Changing a nanobody against a TlpA family protein

The target is a TlpA disulfide reductase family protein from Oxalobacteraceae: MTMTLPDSKGQPQKLSQWQGKFLVVNFWATWCAPCVQEMPELSALQNELAAKNIQLLGLGIDSPGNIAEFAEKYKITYPLFAAGMEGTELSRQLGNQAGGLPFTVLIAPDGSLVKSYLGRLKMDELRADITKLTM

The starting binder is a nanobody of 120 residues: QVQLQESGGGLVQPGGSLRLSCAASGSVLLFLLMGWYRQAPGKQREQVATIALAGRTNYADSVKGRFTISRDNAKNTVYLQMNSLKPEDTAVYYCNALSLSPSRELESSWGQGTQVTVSS

The site combines hydrophobic side chains with exposed backbone. On the target, a loop from Leu15 to Gln19 offers hydrogen bonds, while Trp18 and the strand residues Leu23, Leu59 and Phe81 offer nonpolar surface. The binder's CDR1 lies along that loop, CDR2 reaches target Gln93, Gly111 and Leu113, and CDR3 covers the area around target Phe81. Numbering runs sequentially along each chain and follows no antibody scheme. Every structure and outcome here is computed, and none rests on a measurement.

1. What happens when the starting binder takes Leu29Ile in CDR1 together with Leu106Pro in CDR3? The modelled interface deteriorates sharply. Binder Leu29 normally rests against target Gln17, Trp18 and Phe81, with backbone hydrogen bonds to Ser16 and Trp18, while binder Leu106 touches target Ala83. The mutant cannot be placed reliably, so there are no new contacts to read. Isoleucine branches close to the backbone and proline removes a backbone NH, but this pair alone cannot tell us which matters. The start remains the running best.

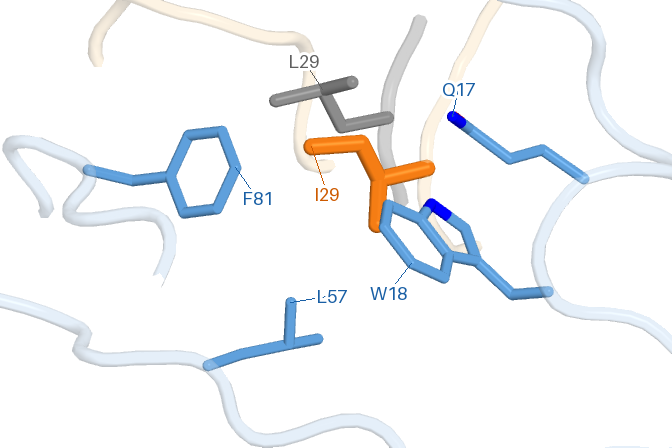
Leu29Ile is shown near target Gln17, Trp18 and Phe81, with the old side chain gray, the new one orange and target residues blue. In every panel, a dashed line is a polar contact in that particular model; only those that persist from model to model count as bonds in the text.

2. How does a positive charge fare in CDR1, as Leu29Lys? The predicted effect is strongly negative, and the change is dropped. No dependable binding arrangement emerges. Since the leucine lies against the rings of target Trp18 and Phe81, a reasonable inference is that lysine would have to shed water there without enough compensation.

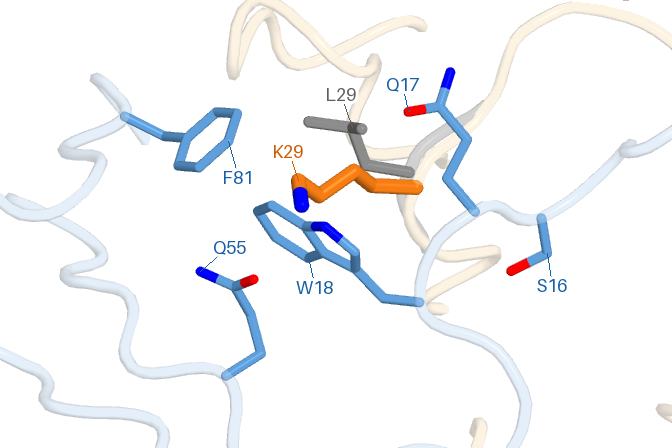
Leu29Lys is overlaid on the earlier design's pose, beside target Ser16, Gln17, Trp18 and Phe81.

3. And what of an aromatic ring in the same place, Leu29Trp? This mutant is less likely to bind, by the model, so leucine stays. Tryptophan still touches target Gln17, Trp18 and Phe81, but the backbone hydrogen bonds to Ser16 and Trp18 disappear. New contacts from binder Leu33, Thr50 and Asn58 to target Gln93 do not make up the difference. The larger ring probably nudges the CDR1 backbone away from its partners.

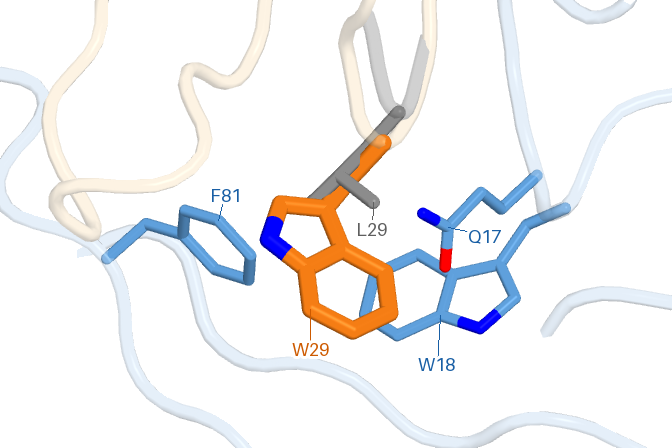
Leu29Trp appears with target Gln17, Trp18 and Phe81.

4. What does removing a methyl group from CDR2 do, with Ala54Gly? The modelled interface improves, and this mutant becomes the running best. Glycine keeps the backbone hydrogen bond to target Gly111 but gives up alanine's contact with target Leu113, and binder Arg56 loses its hydrogen bond to the backbone of target Gln93. Those losses do not explain a gain. Perhaps glycine, small and free to adopt unusual backbone angles, lets the loop sit with less strain.

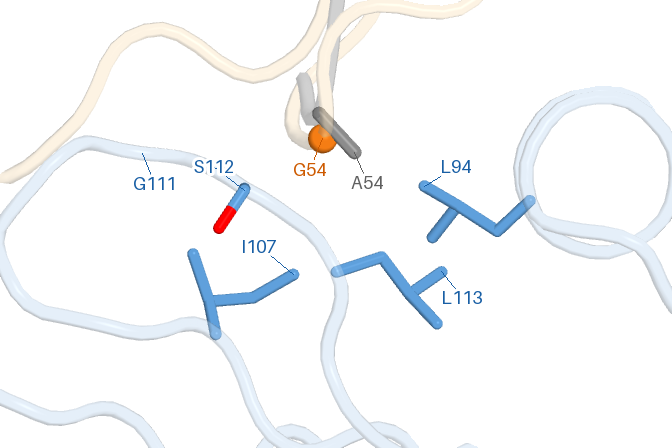
Ala54Gly is drawn with target Ile107, Gly111, Ser112 and Leu113.

5. With Gly54 in place, what follows from Ser27Ala in CDR1? It is expected to hurt a great deal and is not kept. Serine only grazes target Thr2, Leu15 and Gln17, and alanine makes no lasting contact. Yet the binder shifts on the target, and its Phe31 loses contact with target Leu15 and Ser16. The hydroxyl may help to position CDR1, although such faint contacts cannot establish that.

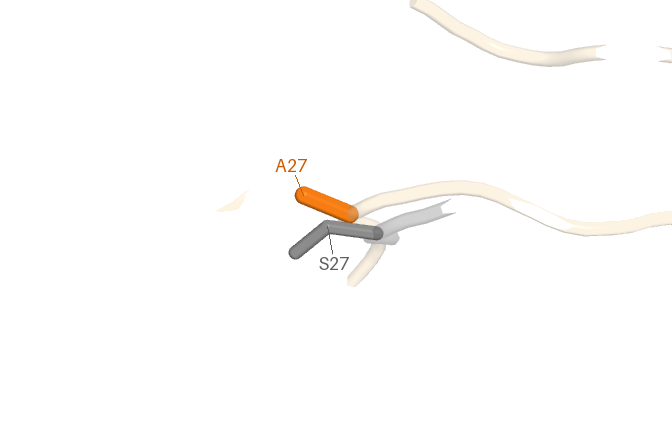
Ser27Ala is shown with the old binder superimposed on the new pose.

6. Suppose Leu29Ile is now made on its own: what do we see? The prediction is essentially unchanged, and the running best keeps leucine. Isoleucine still lies against target Trp18 and Phe81, and its backbone bonds to Ser16, Gln17 and Trp18. Elsewhere, binder Ala52 meets target Gln93 and binder Arg104 gains a backbone hydrogen bond to target Ala82, with no net benefit. An aliphatic side chain of this size seems acceptable. That points to Leu106Pro as the likely trouble in the first mutant, though that mutant also had alanine at position 54.

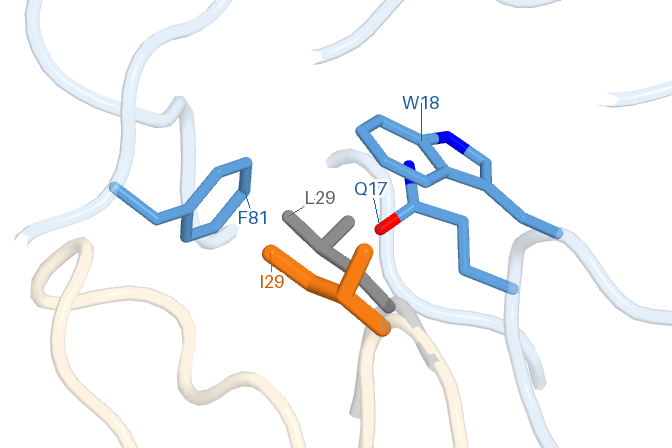
Leu29Ile sits beside target Gln17, Trp18 and Phe81.

7. What about Ser27Thr, which keeps the hydroxyl and adds a methyl group? The predicted effect is neutral, so serine stays. Threonine just brushes target Leu15 and Gln17, and the backbone bond between binder Arg104 and target Ala82 appears again. Set beside the alanine result, this suggests that a small side chain with a hydroxyl is useful here even when it hardly reaches the target.

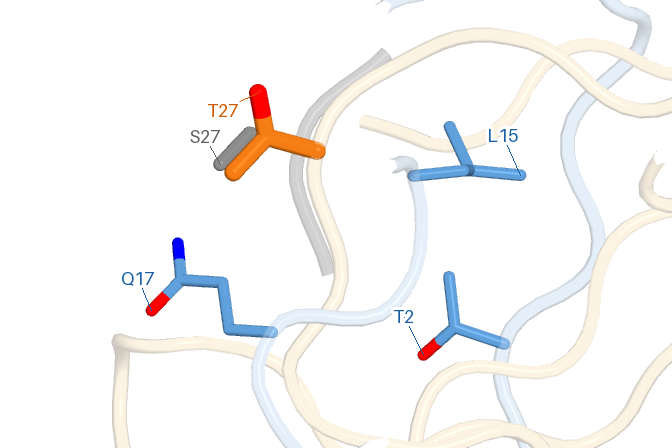
Ser27Thr is pictured with target Thr2, Leu15 and Gln17.

8. How does Leu29Phe in CDR1 combine with Leu53Ala in CDR2? By the model, the mutant is far less likely to bind, and neither change is carried forward. It finds no convincing placement. Phenylalanine could crowd the space by target Trp18 and Phe81, as tryptophan may do, while alanine removes most of a side chain that leans on target Leu23 and Ile107. Either change, or both, could be responsible.

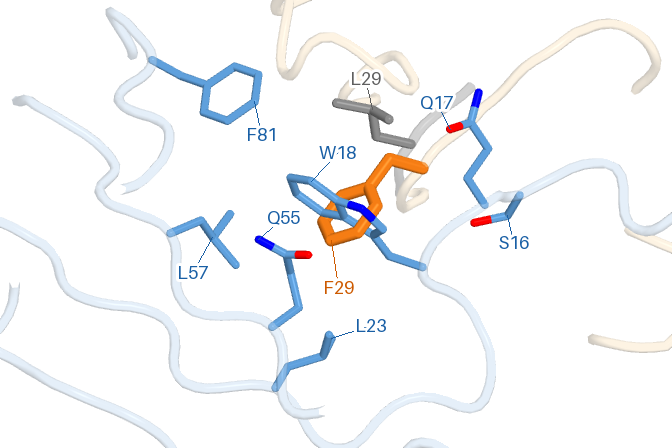
Leu29Phe is laid onto the earlier design's pose, among target Gln17, Trp18, Leu23 and Phe81.

9. What comes of removing a charge from CDR3, with Arg104Met? The modelled interface holds about level, and arginine stays in the running best. Methionine covers target Pro79 and Phe81 as arginine does, and its backbone gains a hydrogen bond to target Ala82. We can infer that this position mainly uses the long nonpolar part of the side chain, with little need for the charged tip.

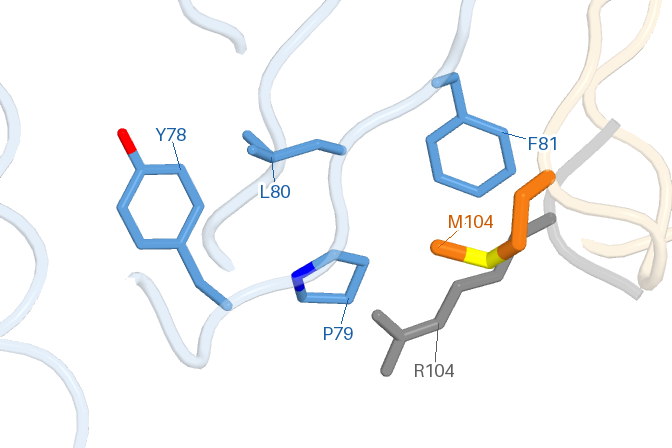
Arg104Met is shown with target Tyr78, Pro79, Leu80 and Phe81.

10. What would you expect from Phe31Leu in CDR1 paired with Gly54Ser in CDR2? Together they are expected to hurt badly, and the pair is set aside. In the running best, Phe31 touches target Leu15 and Ser16, and Gly54 bonds to the backbone of target Gly111. The mutant gives no trustworthy complex, so it cannot show which change is responsible.

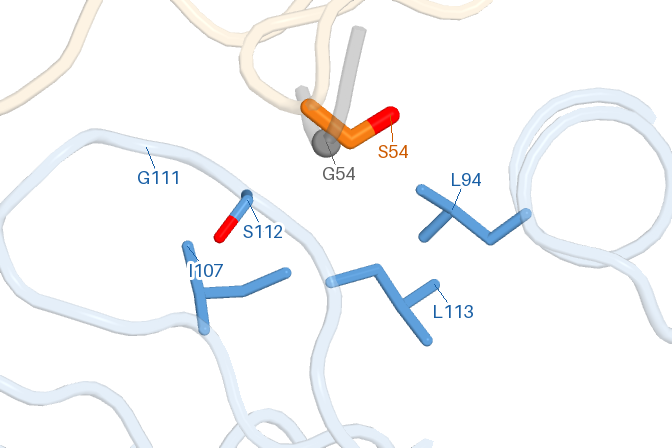
Gly54Ser is superimposed on the earlier design's pose, near target Ile107, Gly111, Ser112 and Leu113.

11. How does CDR2 respond to a long, charged side chain, Gly54Lys? The modelled interface deteriorates severely, and glycine is retained. Again the binder has no reliable position. Glycine's backbone bond to target Gly111 requires a close approach, and there may be no room for lysine. Its charge may also be a poor match for nearby target Ile107 and Leu113.

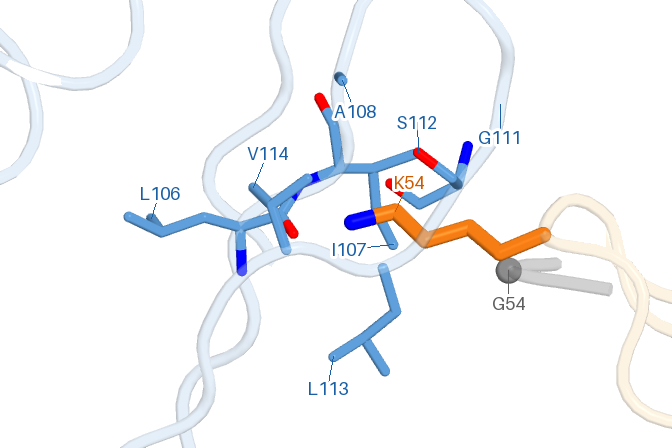
Gly54Lys is overlaid on the earlier design's pose, with target Ile107, Ala108, Gly111 and Leu113.

12. And what does the smaller, uncharged Gly54Ser do alone? The predicted effect is again heavily negative, leaving the running best as it is. Where glycine bonds to target Gly111, the serine mutant yields no credible arrangement, so this change is enough to account for the tenth mutant's result. Alanine, serine and lysine all trail glycine, which suggests a limit on space or backbone shape, perhaps with an added cost for polar groups.

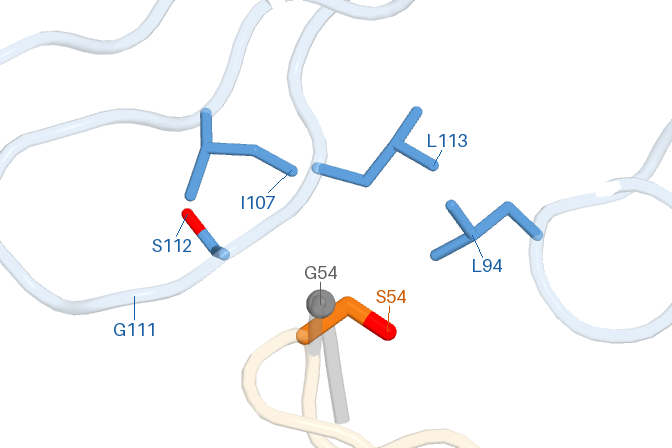
Gly54Ser is placed on the earlier design's pose, beside target Leu94, Ile107, Gly111 and Leu113.

13. What does Phe31Leu do alone? It is expected to help, and it joins Gly54 in the running best. Leucine keeps the contact with target Leu15, while both it and binder Val28 stop pressing on target Ser16. Binder Ala52 gains a contact with target Gln93, and binder Arg104 a backbone bond to target Ala82. Both gains also occur in a neutral mutant, so they do not fully explain the result; the smaller side chain may simply fit more easily. Notice how a harmful partner hides this useful change in the tenth mutant.

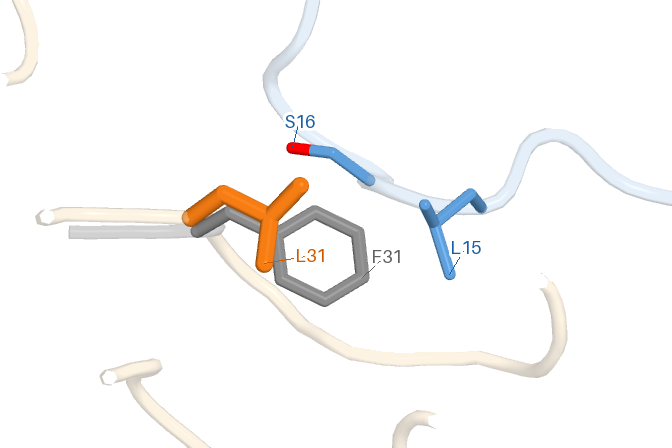
Phe31Leu appears next to target Leu15 and Ser16.

14. What happens when CDR3 takes both Leu98Met and Glu105Tyr? The mutant is more likely to bind, by the model, and both changes enter the running best. Position 98 trades a contact with target Leu90 for one with Glu86. Glutamate at 105 only skims target Pro64, Phe81 and Ala82, whereas tyrosine settles against Pro64 and Ala82, nonpolar surfaces that plausibly suit a ring. Binder Leu33 and Leu106 gain contacts with target Leu90, and Leu106 also with target Glu86, while binder Leu53 leaves target Leu23. Neither change is tested alone, so the credit belongs to the pair.

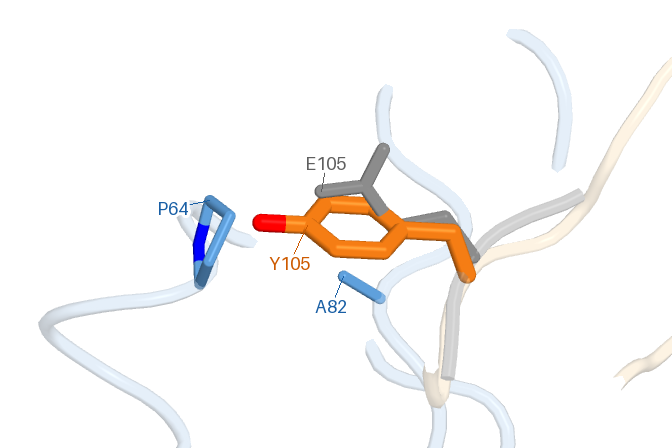
Glu105Tyr is drawn with target Pro64 and Ala82.

15. What does a little more bulk do in CDR2, with Ala52Val? It is expected to make no real difference, and alanine stays. Valine touches the same target residues, Gln93 and Leu94. Binder Arg56 gains a hydrogen bond to the backbone of target Gln93 while binder Leu33 loses its contact with that residue, an exchange that may roughly cancel.

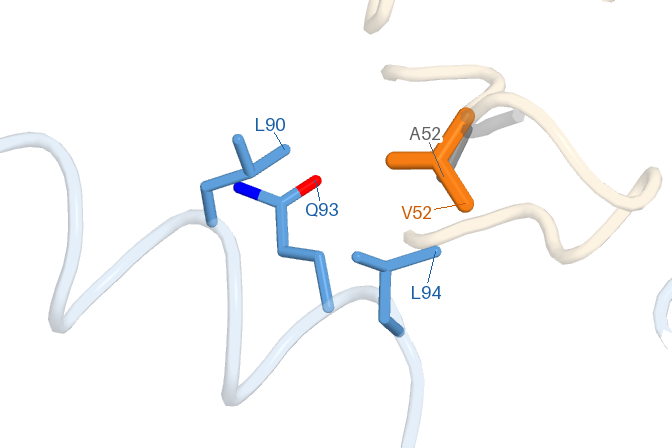
Ala52Val is shown near target Leu90, Gln93 and Leu94.

The best design overall is the fourteenth mutant, which carries Phe31Leu, Ala54Gly, Leu98Met and Glu105Tyr. Its interface is predicted with confidence, and by the model it is far more likely to bind than the start.

Its sequence is: QVQLQESGGGLVQPGGSLRLSCAASGSVLLLLLMGWYRQAPGKQREQVATIALGGRTNYADSVKGRFTISRDNAKNTVYLQMNSLKPEDTAVYYCNAMSLSPSRYLESSWGQGTQVTVSS

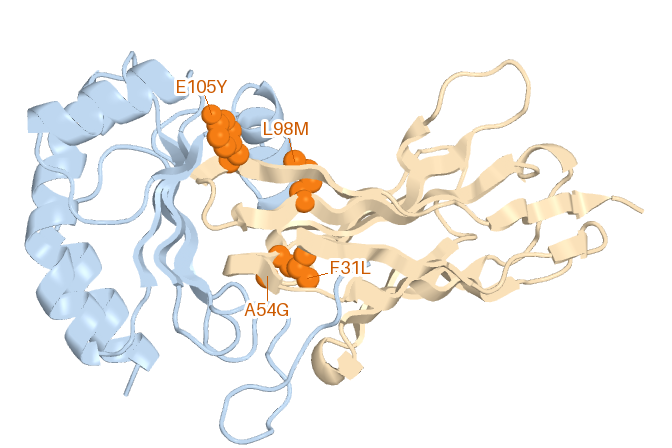
The whole final complex shows the target in pale blue and the binder in pale orange, with side chains that differ from the start as orange spheres.

So what does this target want from a binder? The predictions favor nonpolar packing around backbone hydrogen bonds. In CDR1, positions 28 and 29 pair with the target loop from Leu15 to Trp18, and position 29 does best with leucine or isoleucine against target Trp18 and Phe81. Serine or threonine suits position 27, and leucine is preferred to phenylalanine at 31. Binder Leu30, Leu32 and Leu33 add hydrophobic contacts, though no alternatives are tested.

In CDR2, the predictions favor glycine at 54, close against the backbone of target Gly111 and Leu113. Alanine or valine serves at 52, binder Leu53 meets target Ile107, and binder Thr50 and Asn58 hydrogen-bond to target Gln93. In CDR3, Leu100 and a long side chain at 104 cover target Phe81, Met98 and Tyr105 are favored as a pair, and the backbone at 104 and 106 bonds to target Ala82. The predictions argue against lysine or tryptophan at binder position 29, alanine at 27, every tested replacement for Gly54, the combination of Phe29 with Ala53, and probably proline at 106.